Interviewer: The target is an effector-associated domain-containing protein from Anaerolineae.

Target sequence: MSQPAYHIRAIRKLLTAAFETDEGLRQFCTDFPELRPVTERFSSGMGKDQMIQRLIEYCESKVLTMRLLELVEEDNPAAYAKFETEIFGKTPAKPSLPSVNPNVVGDENEFLQKLITEKTRYLQTLQLQAAKFGISVPVHIAIEIEDLEKEIANLKQQLAEKR

Starting minibinder: SEEEIRRIIHEILKIIDFIIFLIRMAIKRQKQIGLSEEEIREALEDISEQMDRLDEALRALAEALAQ

Backbone model:
Amino acid sequence: MSQPAYHIRAIRKLLTAAFETDEGLRQFCTDFPELRPVTERFSSGMGKDQMIQRLIEYCESKVLTMRLLELVEEDNPAAYAKFETEIFGKTPAKPSLPSVNPNVVGDENEFLQKLITEKTRYLQTLQLQAAKFGISVPVHIAIEIEDLEKEIANLKQQLAEKR
Amino acid sequence: SEEEIRRIIHEILKIIDFIIFLIRMAIKRQKQIGLSEEEIREALEDISEQMDRLDEALRALAEALAQ
């Protein structure tokens, strides 16, 4: 029996803190095509807390919760940082202090890129295996995988140019 | 049962979504500030844990479909 990957209660706290007004929350949802359909479920009399609950439920149902967190982090990095540890039980990839500052950093960056590339291809392989079992992968997830491969390739090119 | 199969499929999709998030976050942090050896190890462990969960969920799906 494993712990949940993230805690919905903490996400609710994040959304409450990140959006001061229901108008701001509605605008946020309208701005992003993946979230825009939830606005059809907001009434003019609906309070911010109800709108947040509808947004969370929508994202959980459509497998958009991680995308939501990415968008909130980009929109309000300070609020996201405040709740990140509570959401995940730890801080993912928290930056270390400069005390780890040897020439090893360059080699480990290349190692990280190779390993992320391998993990991304493994994820694509698992996605294809899931399709063999009849799993329908939402289009936004398939697109995100393709975009991730592109970002990795671009980063590899940038690293090669700096050497 | 159909309900159990649907639940497992939904769980699989959530695991995939989280794996993508972990990878993108690691790449973003590397581009912004760089990652130390310990941060790289932690990121890889987080991703690997979720890939193990994905493997387990895929096996559970296969068992559910066989029944």

All structures and binding outcomes here are predictions from modelling, not measurements.

Is the Phe21Thr+Ile27Thr variant predicted to bind more strongly than the starting design?

Designer: No, far more weakly. Both sites are on the binder's first helix, where Phe21 packs against target Met66, Glu70 and Phe88, and Ile27 against target Ile152. With small, polar threonines there, no reliable pose emerges, perhaps because too much hydrophobic surface is gone. The starting design remains the current lead.

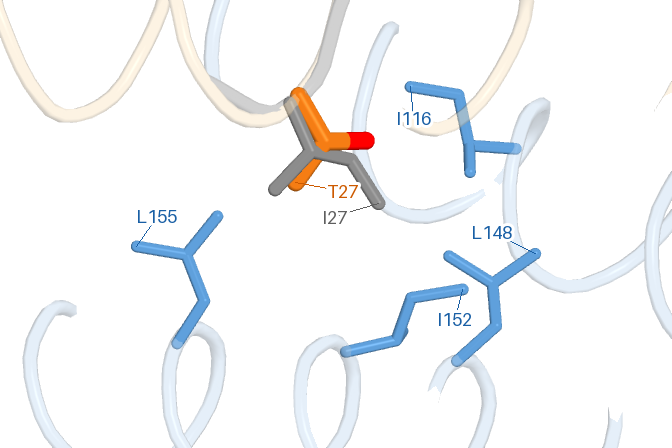
Ile27Thr on the earlier pose, with the old side chain gray, the new one orange, and target Ile116, Leu148, Ile152 and Leu155 blue. Only one of the repeated predictions is pictured each time, with dashes for its possible hydrogen bonds; the description keeps to bonds found in a majority of the models.

Interviewer: Does Phe18Leu+Lys28Arg+Glu42Asp push predicted affinity up or down?

Designer: Up. Leucine at 18 keeps target Met66 and Phe88 but lets go of Ala5. Lys28 forms a salt bridge with target Glu73, while arginine's broader charged group also reaches Glu70. Position 42, on the second helix, has no lasting contact either way. The extra bridge may help, but no edit is isolated. All three enter the current lead.

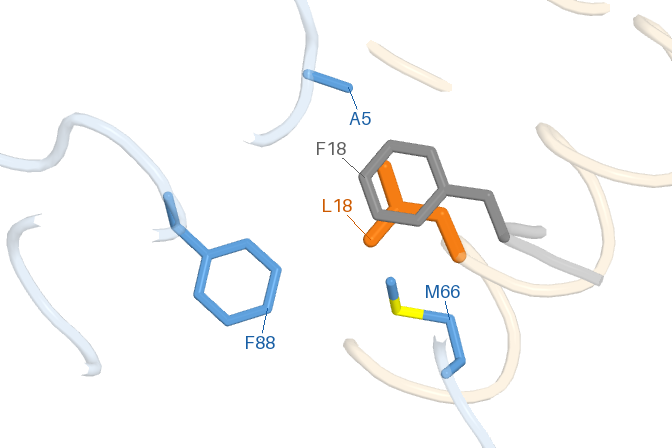
Phe18Leu beside target Ala5, Met66 and Phe88.

Interviewer: Rate Asp17Glu: helps, hurts, or neutral?

Designer: Neutral, in the model. Asp17 lies against target Val63, Met66 and Ile141, near the like charge of Glu144. The longer glutamate trades Ile141 for Leu64 and hydrogen-bonds to target His140 and the backbone of Met66 and Arg67. Those bonds bring no clear gain, so aspartate stays.

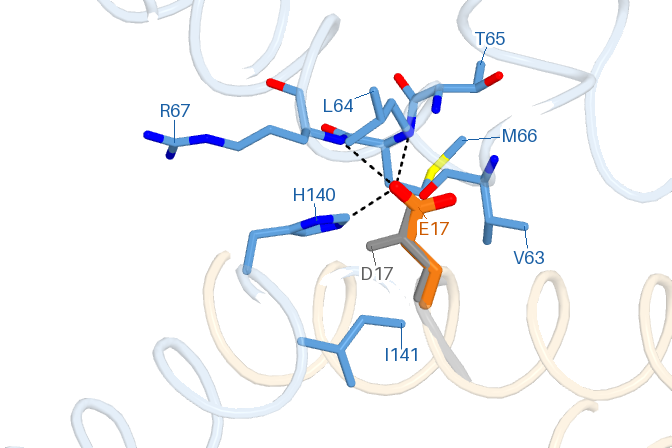
Asp17Glu among target Val63, Leu64, Met66, Arg67, His140 and Ile141.

Interviewer: Is Met25Arg expected to bind more strongly than the current lead?

Designer: Yes, more strongly. Met25, on the first helix, only grazes target Glu73 and Tyr80. Arginine forms a salt bridge with target Glu84, plausibly a better use of this acidic neighborhood. The pose also shifts, adding a hydrogen bond from binder Gln30 to target Asn109. This becomes the current lead.

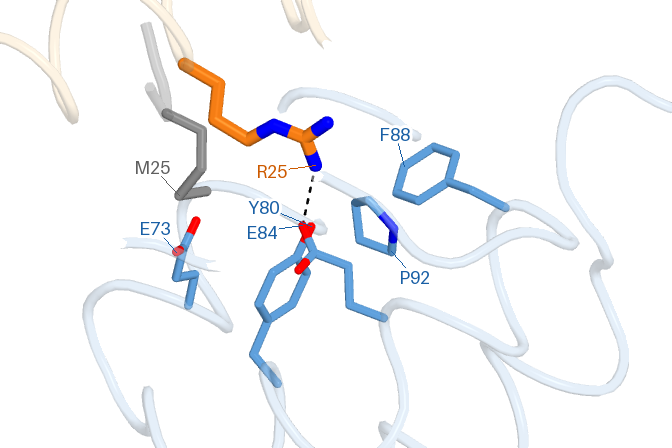
Met25Arg near target Glu73, Tyr80 and Glu84.

Interviewer: Which way does Arg7Tyr+Phe21Gln move predicted affinity?

Designer: Sharply down, with no dependable pose. Arg7 has no regular partner on the target, whereas glutamine at 21 removes the ring that sits against target Met66 and Phe88. Both variants with a polar residue at 21 fare badly, which points to that ring, although each carries another edit. Neither change is kept.

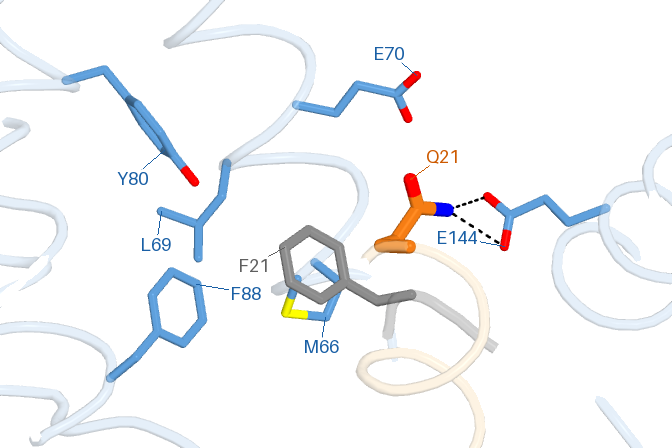
Phe21Gln with target Met66, Glu70 and Phe88.

Interviewer: How would you rate Ile27Ala+Leu54Tyr?

Designer: Predicted neutral, so the current lead stands. Ile27 now touches target Ile116 and Leu155; alanine meets Glu151 instead. On the second helix, position 54 trades target Leu126 for Lys119 as the pose moves. Position 27 can apparently shrink, adding to the suspicion that losing Phe21 drove the drop with the threonines.

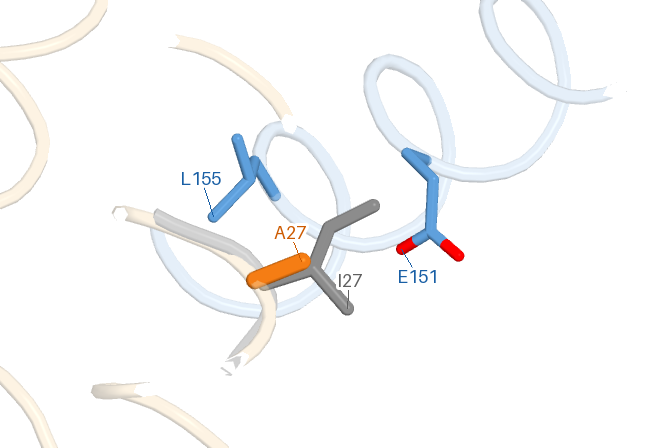
Ile27Ala near target Glu151 and Leu155, with the old binder laid onto the new pose.

Interviewer: Is Arg7Ile+Glu49Gln a stronger binder in the model?

Designer: No, equivalent, and it is set aside. Position 7 stays clear of the target. Glutamine at 49, on the second helix, loses the glutamate's salt bridge to target Lys90. That bridge seems dispensable, as exposed ones often are when water competes for the charges.

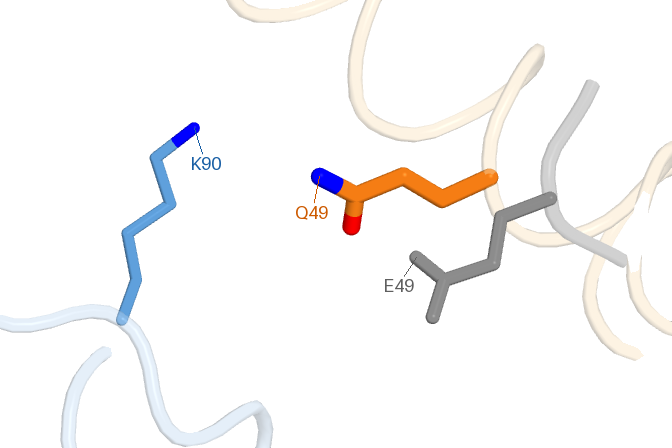
Glu49Gln beside target Lys90.

Interviewer: I'd welcome your opinion on whether Leu58Met pushes predicted affinity up or down.

Designer: Neither direction, it seems. Leu58, on the second helix, rests against target Leu126 and Phe133. In a shifted pose, methionine rests against Tyr122 and Thr125, apparently swapping one patch for a comparable one. Leucine stays.

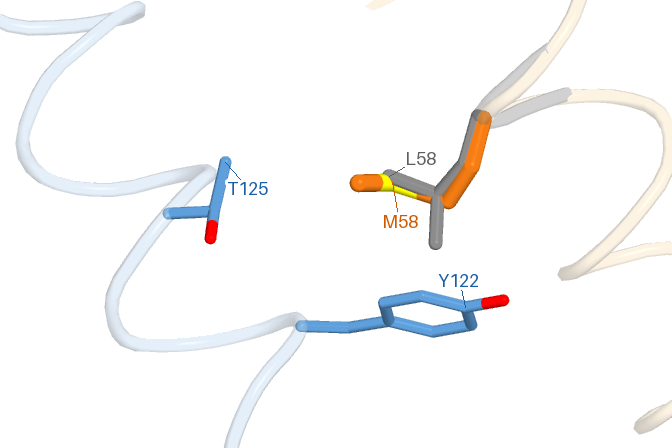
Leu58Met by target Tyr122 and Thr125, with the old binder laid onto the new pose.

Interviewer: Does Lys14Pro+Leu58Ala help, hurt, or do neither?

Designer: It hurts badly in the prediction and is dropped. Proline removes Lys14's salt bridge to target Glu60 and only brushes Val63, while binder His10 loses its hydrogen bond to the Glu60 backbone. Alanine at 58 exchanges target Leu126 and Phe133 for Tyr122. I suspect the proline, which lacks the backbone hydrogen a helix needs, but the smaller alanine could contribute.

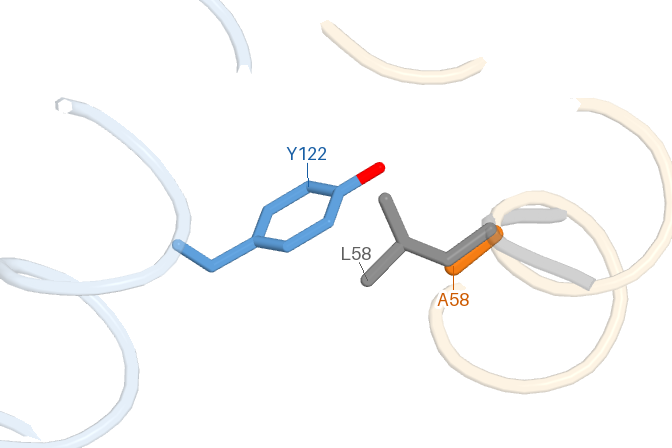
Leu58Ala near target Tyr122, with the old binder laid onto the new pose.

Interviewer: Is Asp17Glu+Leu18Lys predicted to beat the current lead?

Designer: No, it is far weaker. Glu17 again reaches the backbone of target Met66 and Arg67. Lysine at 18 gives up leucine's packing on target Met66 and turns to Ala5, hydrogen-bonding to its backbone. Asp17Glu alone was neutral on an earlier lead, so the likelier cause is putting a charge at a hydrophobic contact. Both edits are left behind.

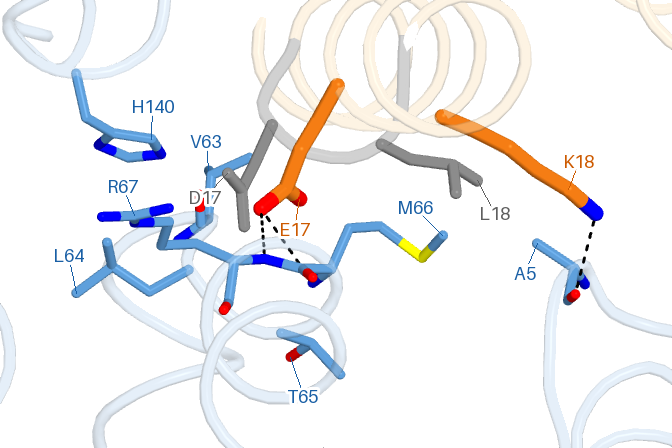
Asp17Glu+Leu18Lys with target Ala5, Val63, Leu64, Met66 and Arg67.

Interviewer: Does Leu58Arg raise or lower expected affinity?

Designer: Neither, so leucine stays again. Arginine leaves target Leu126 and Phe133 to lie against Tyr122, while binder Glu2, Ile5 and Arg6 pick up Phe133 in the shifted pose. Those contacts may compensate. Position 58 seems to accept long side chains, charged or not.

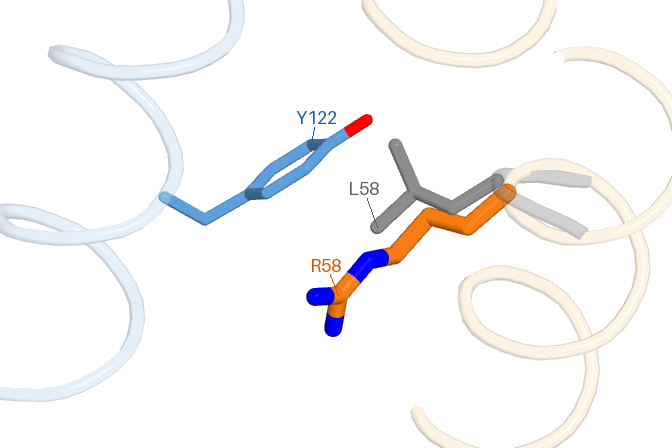
Leu58Arg beside target Tyr122, with the old binder laid onto the new pose.

Interviewer: Rate Ala26Tyr for me.

Designer: Neutral, as modelled. Ala26, on the first helix, scarcely reaches target Leu112 and Ile116. Tyrosine packs against Leu112, but the binder moves, and its Ile27 and Gln30 lose target Ile116 and Asn109. Gains and losses may cancel. The current lead is unchanged.

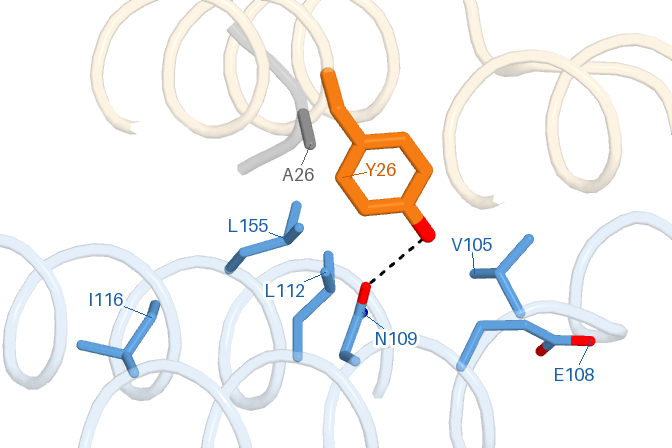
Ala26Tyr near target Asn109, Leu112 and Ile116.

Interviewer: Is Ile23Val+Ala26Phe+Leu58Arg computed to bind more strongly?

Designer: No, about equally, so it is not adopted. Valine at 23 keeps target Leu148 and swaps Ile116 for Leu112. Phe26 reaches target Glu108 and Leu112, where alanine offered little. Arg58 moves to target Tyr122 but sits near the like charge of Lys119, which could offset any benefit from the ring.

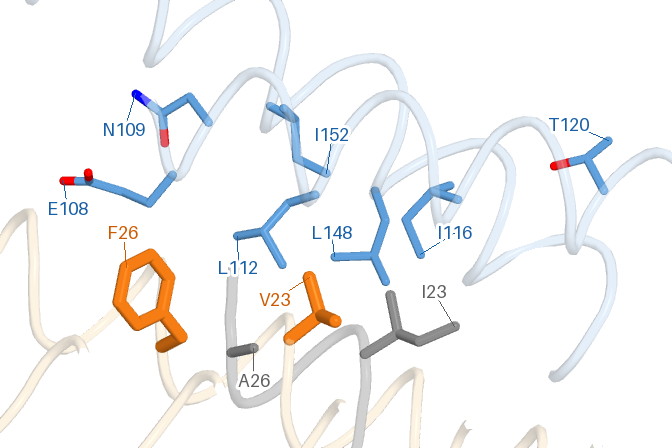
Ile23Val+Ala26Phe among target Glu108, Leu112, Ile116 and Leu148.

Interviewer: Where does Lys14Arg+Ile20Lys+Ile27Val take predicted affinity?

Designer: Down, and the current lead holds. Arginine at 14 preserves the bridge to target Glu60 and adds a hydrogen bond to Tyr6. Valine at 27 leaves target Ile116 and Leu155 for Gln158. Lysine at 20 loses isoleucine's packing on target Ile145 and only skims Glu144, Leu148 and Glu151. Trading a hydrophobic contact for an unpaired charge is my best guess at the cause.

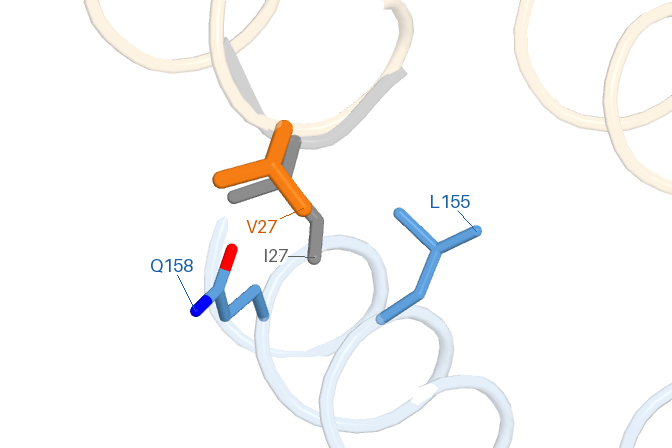
Ile27Val near target Leu155 and Gln158, with the old binder laid onto the new pose.

Interviewer: Is Leu13Phe+Leu18Phe+Ala26Glu helpful, harmful, or neutral?

Designer: Very harmful in the model, so none is kept. Phenylalanine at 13 retains target Val63 and Pro138 and trades Ile135 for Leu126, Ser136 and Val137. Phe18 adds target Ala5 and Phe88 to Met66, as in the starting design. Glu26, unlike alanine, puts a negative charge against target Glu108. Repulsion may outweigh the added packing, though the bulk at 13 or the undoing of Phe18Leu could also matter.

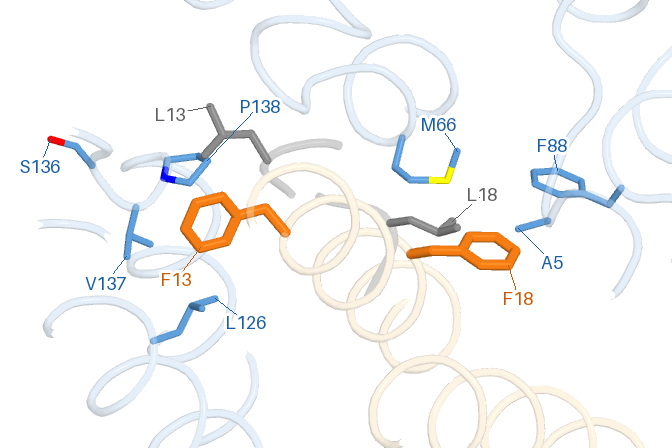
Leu13Phe+Leu18Phe with target Ala5, Met66, Phe88, Leu126, Val137 and Pro138.

Interviewer: Is Ala26Phe+Met51Gln a stronger predicted binder than the current lead?

Designer: Yes, stronger. Phe26 again extends to target Glu108 and Leu112. On the second helix, Met51 lies against target Lys119 and Tyr122; glutamine instead packs against Leu115 and accepts a hydrogen bond from Lys119, in an adjusted pose. Phe26 brought no net gain with different companions, so the glutamine or the combination may be responsible. Both enter the current lead.

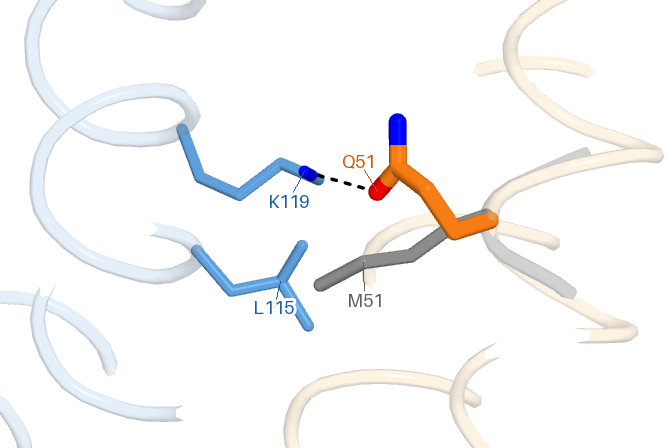
Met51Gln by target Leu115 and Lys119, with the old binder laid onto the new pose.

Interviewer: Does Leu13Ile+Ile27His+Asp46Glu push expected affinity up or down?

Designer: Down. Isoleucine at 13 keeps target Val63 and Leu126 but exchanges Val137 and Pro138 for Tyr122 and Thr125. Histidine at 27 leaves target Glu151, Ile152 and Leu155, touching Phe111 and hydrogen-bonding to Glu108. Position 46 goes from no stable contact to grazing target Phe88. The shifted pose may fit less well, but no single edit can be blamed, and none is kept.

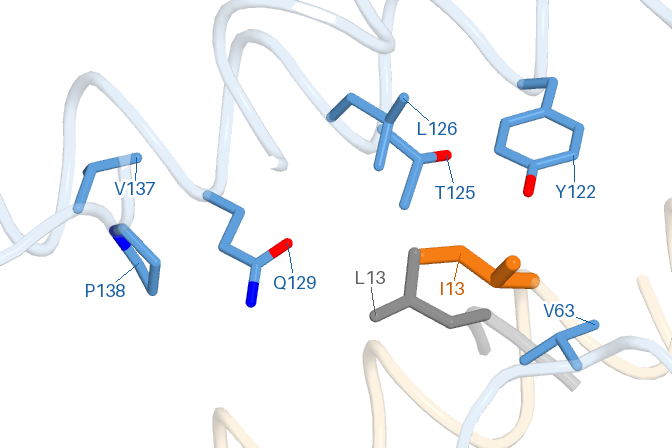
Leu13Ile among target Val63, Tyr122, Thr125, Leu126, Val137 and Pro138.

Interviewer: Which design is best overall?

Designer: The one carrying Phe18Leu+Met25Arg+Ala26Phe+Lys28Arg+Glu42Asp+Met51Gln. It is predicted to bind far better than the starting design, with a confidently modelled interface.

Its sequence is: SEEEIRRIIHEILKIIDLIIFLIRRFIRRQKQIGLSEEEIRDALEDISEQQDRLDEALRALAEALAQ

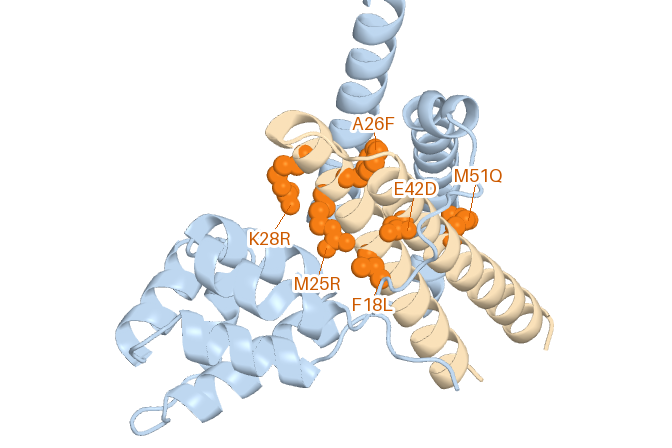
The final complex, with the target pale blue, the binder pale orange, and side chains that differ from the start as orange spheres.

Interviewer: What does this target want from a binder?

Designer: The predictions favor a first helix with a hydrophobic face: Leu13 against target Val63 and Pro138, Leu18 and Phe21 against Met66, Ile20 against Ile145, and Phe26 against Leu112. Around that face, they favor positive side chains meeting the target's glutamates: Lys14 with Glu60, Arg28 with Glu73, and Arg25 with Glu84. Met25Arg is the only edit that gives a predicted gain by itself. On the second helix, Gln51 offers a hydrogen bond to target Lys119, while positions 49 and 58 seem tolerant.

The predictions argue against polar replacements for Phe21, lysine at 18 or 20, proline at 14, and a negative charge at 26 facing target Glu108. Each of those warnings is inferred from variants with several edits.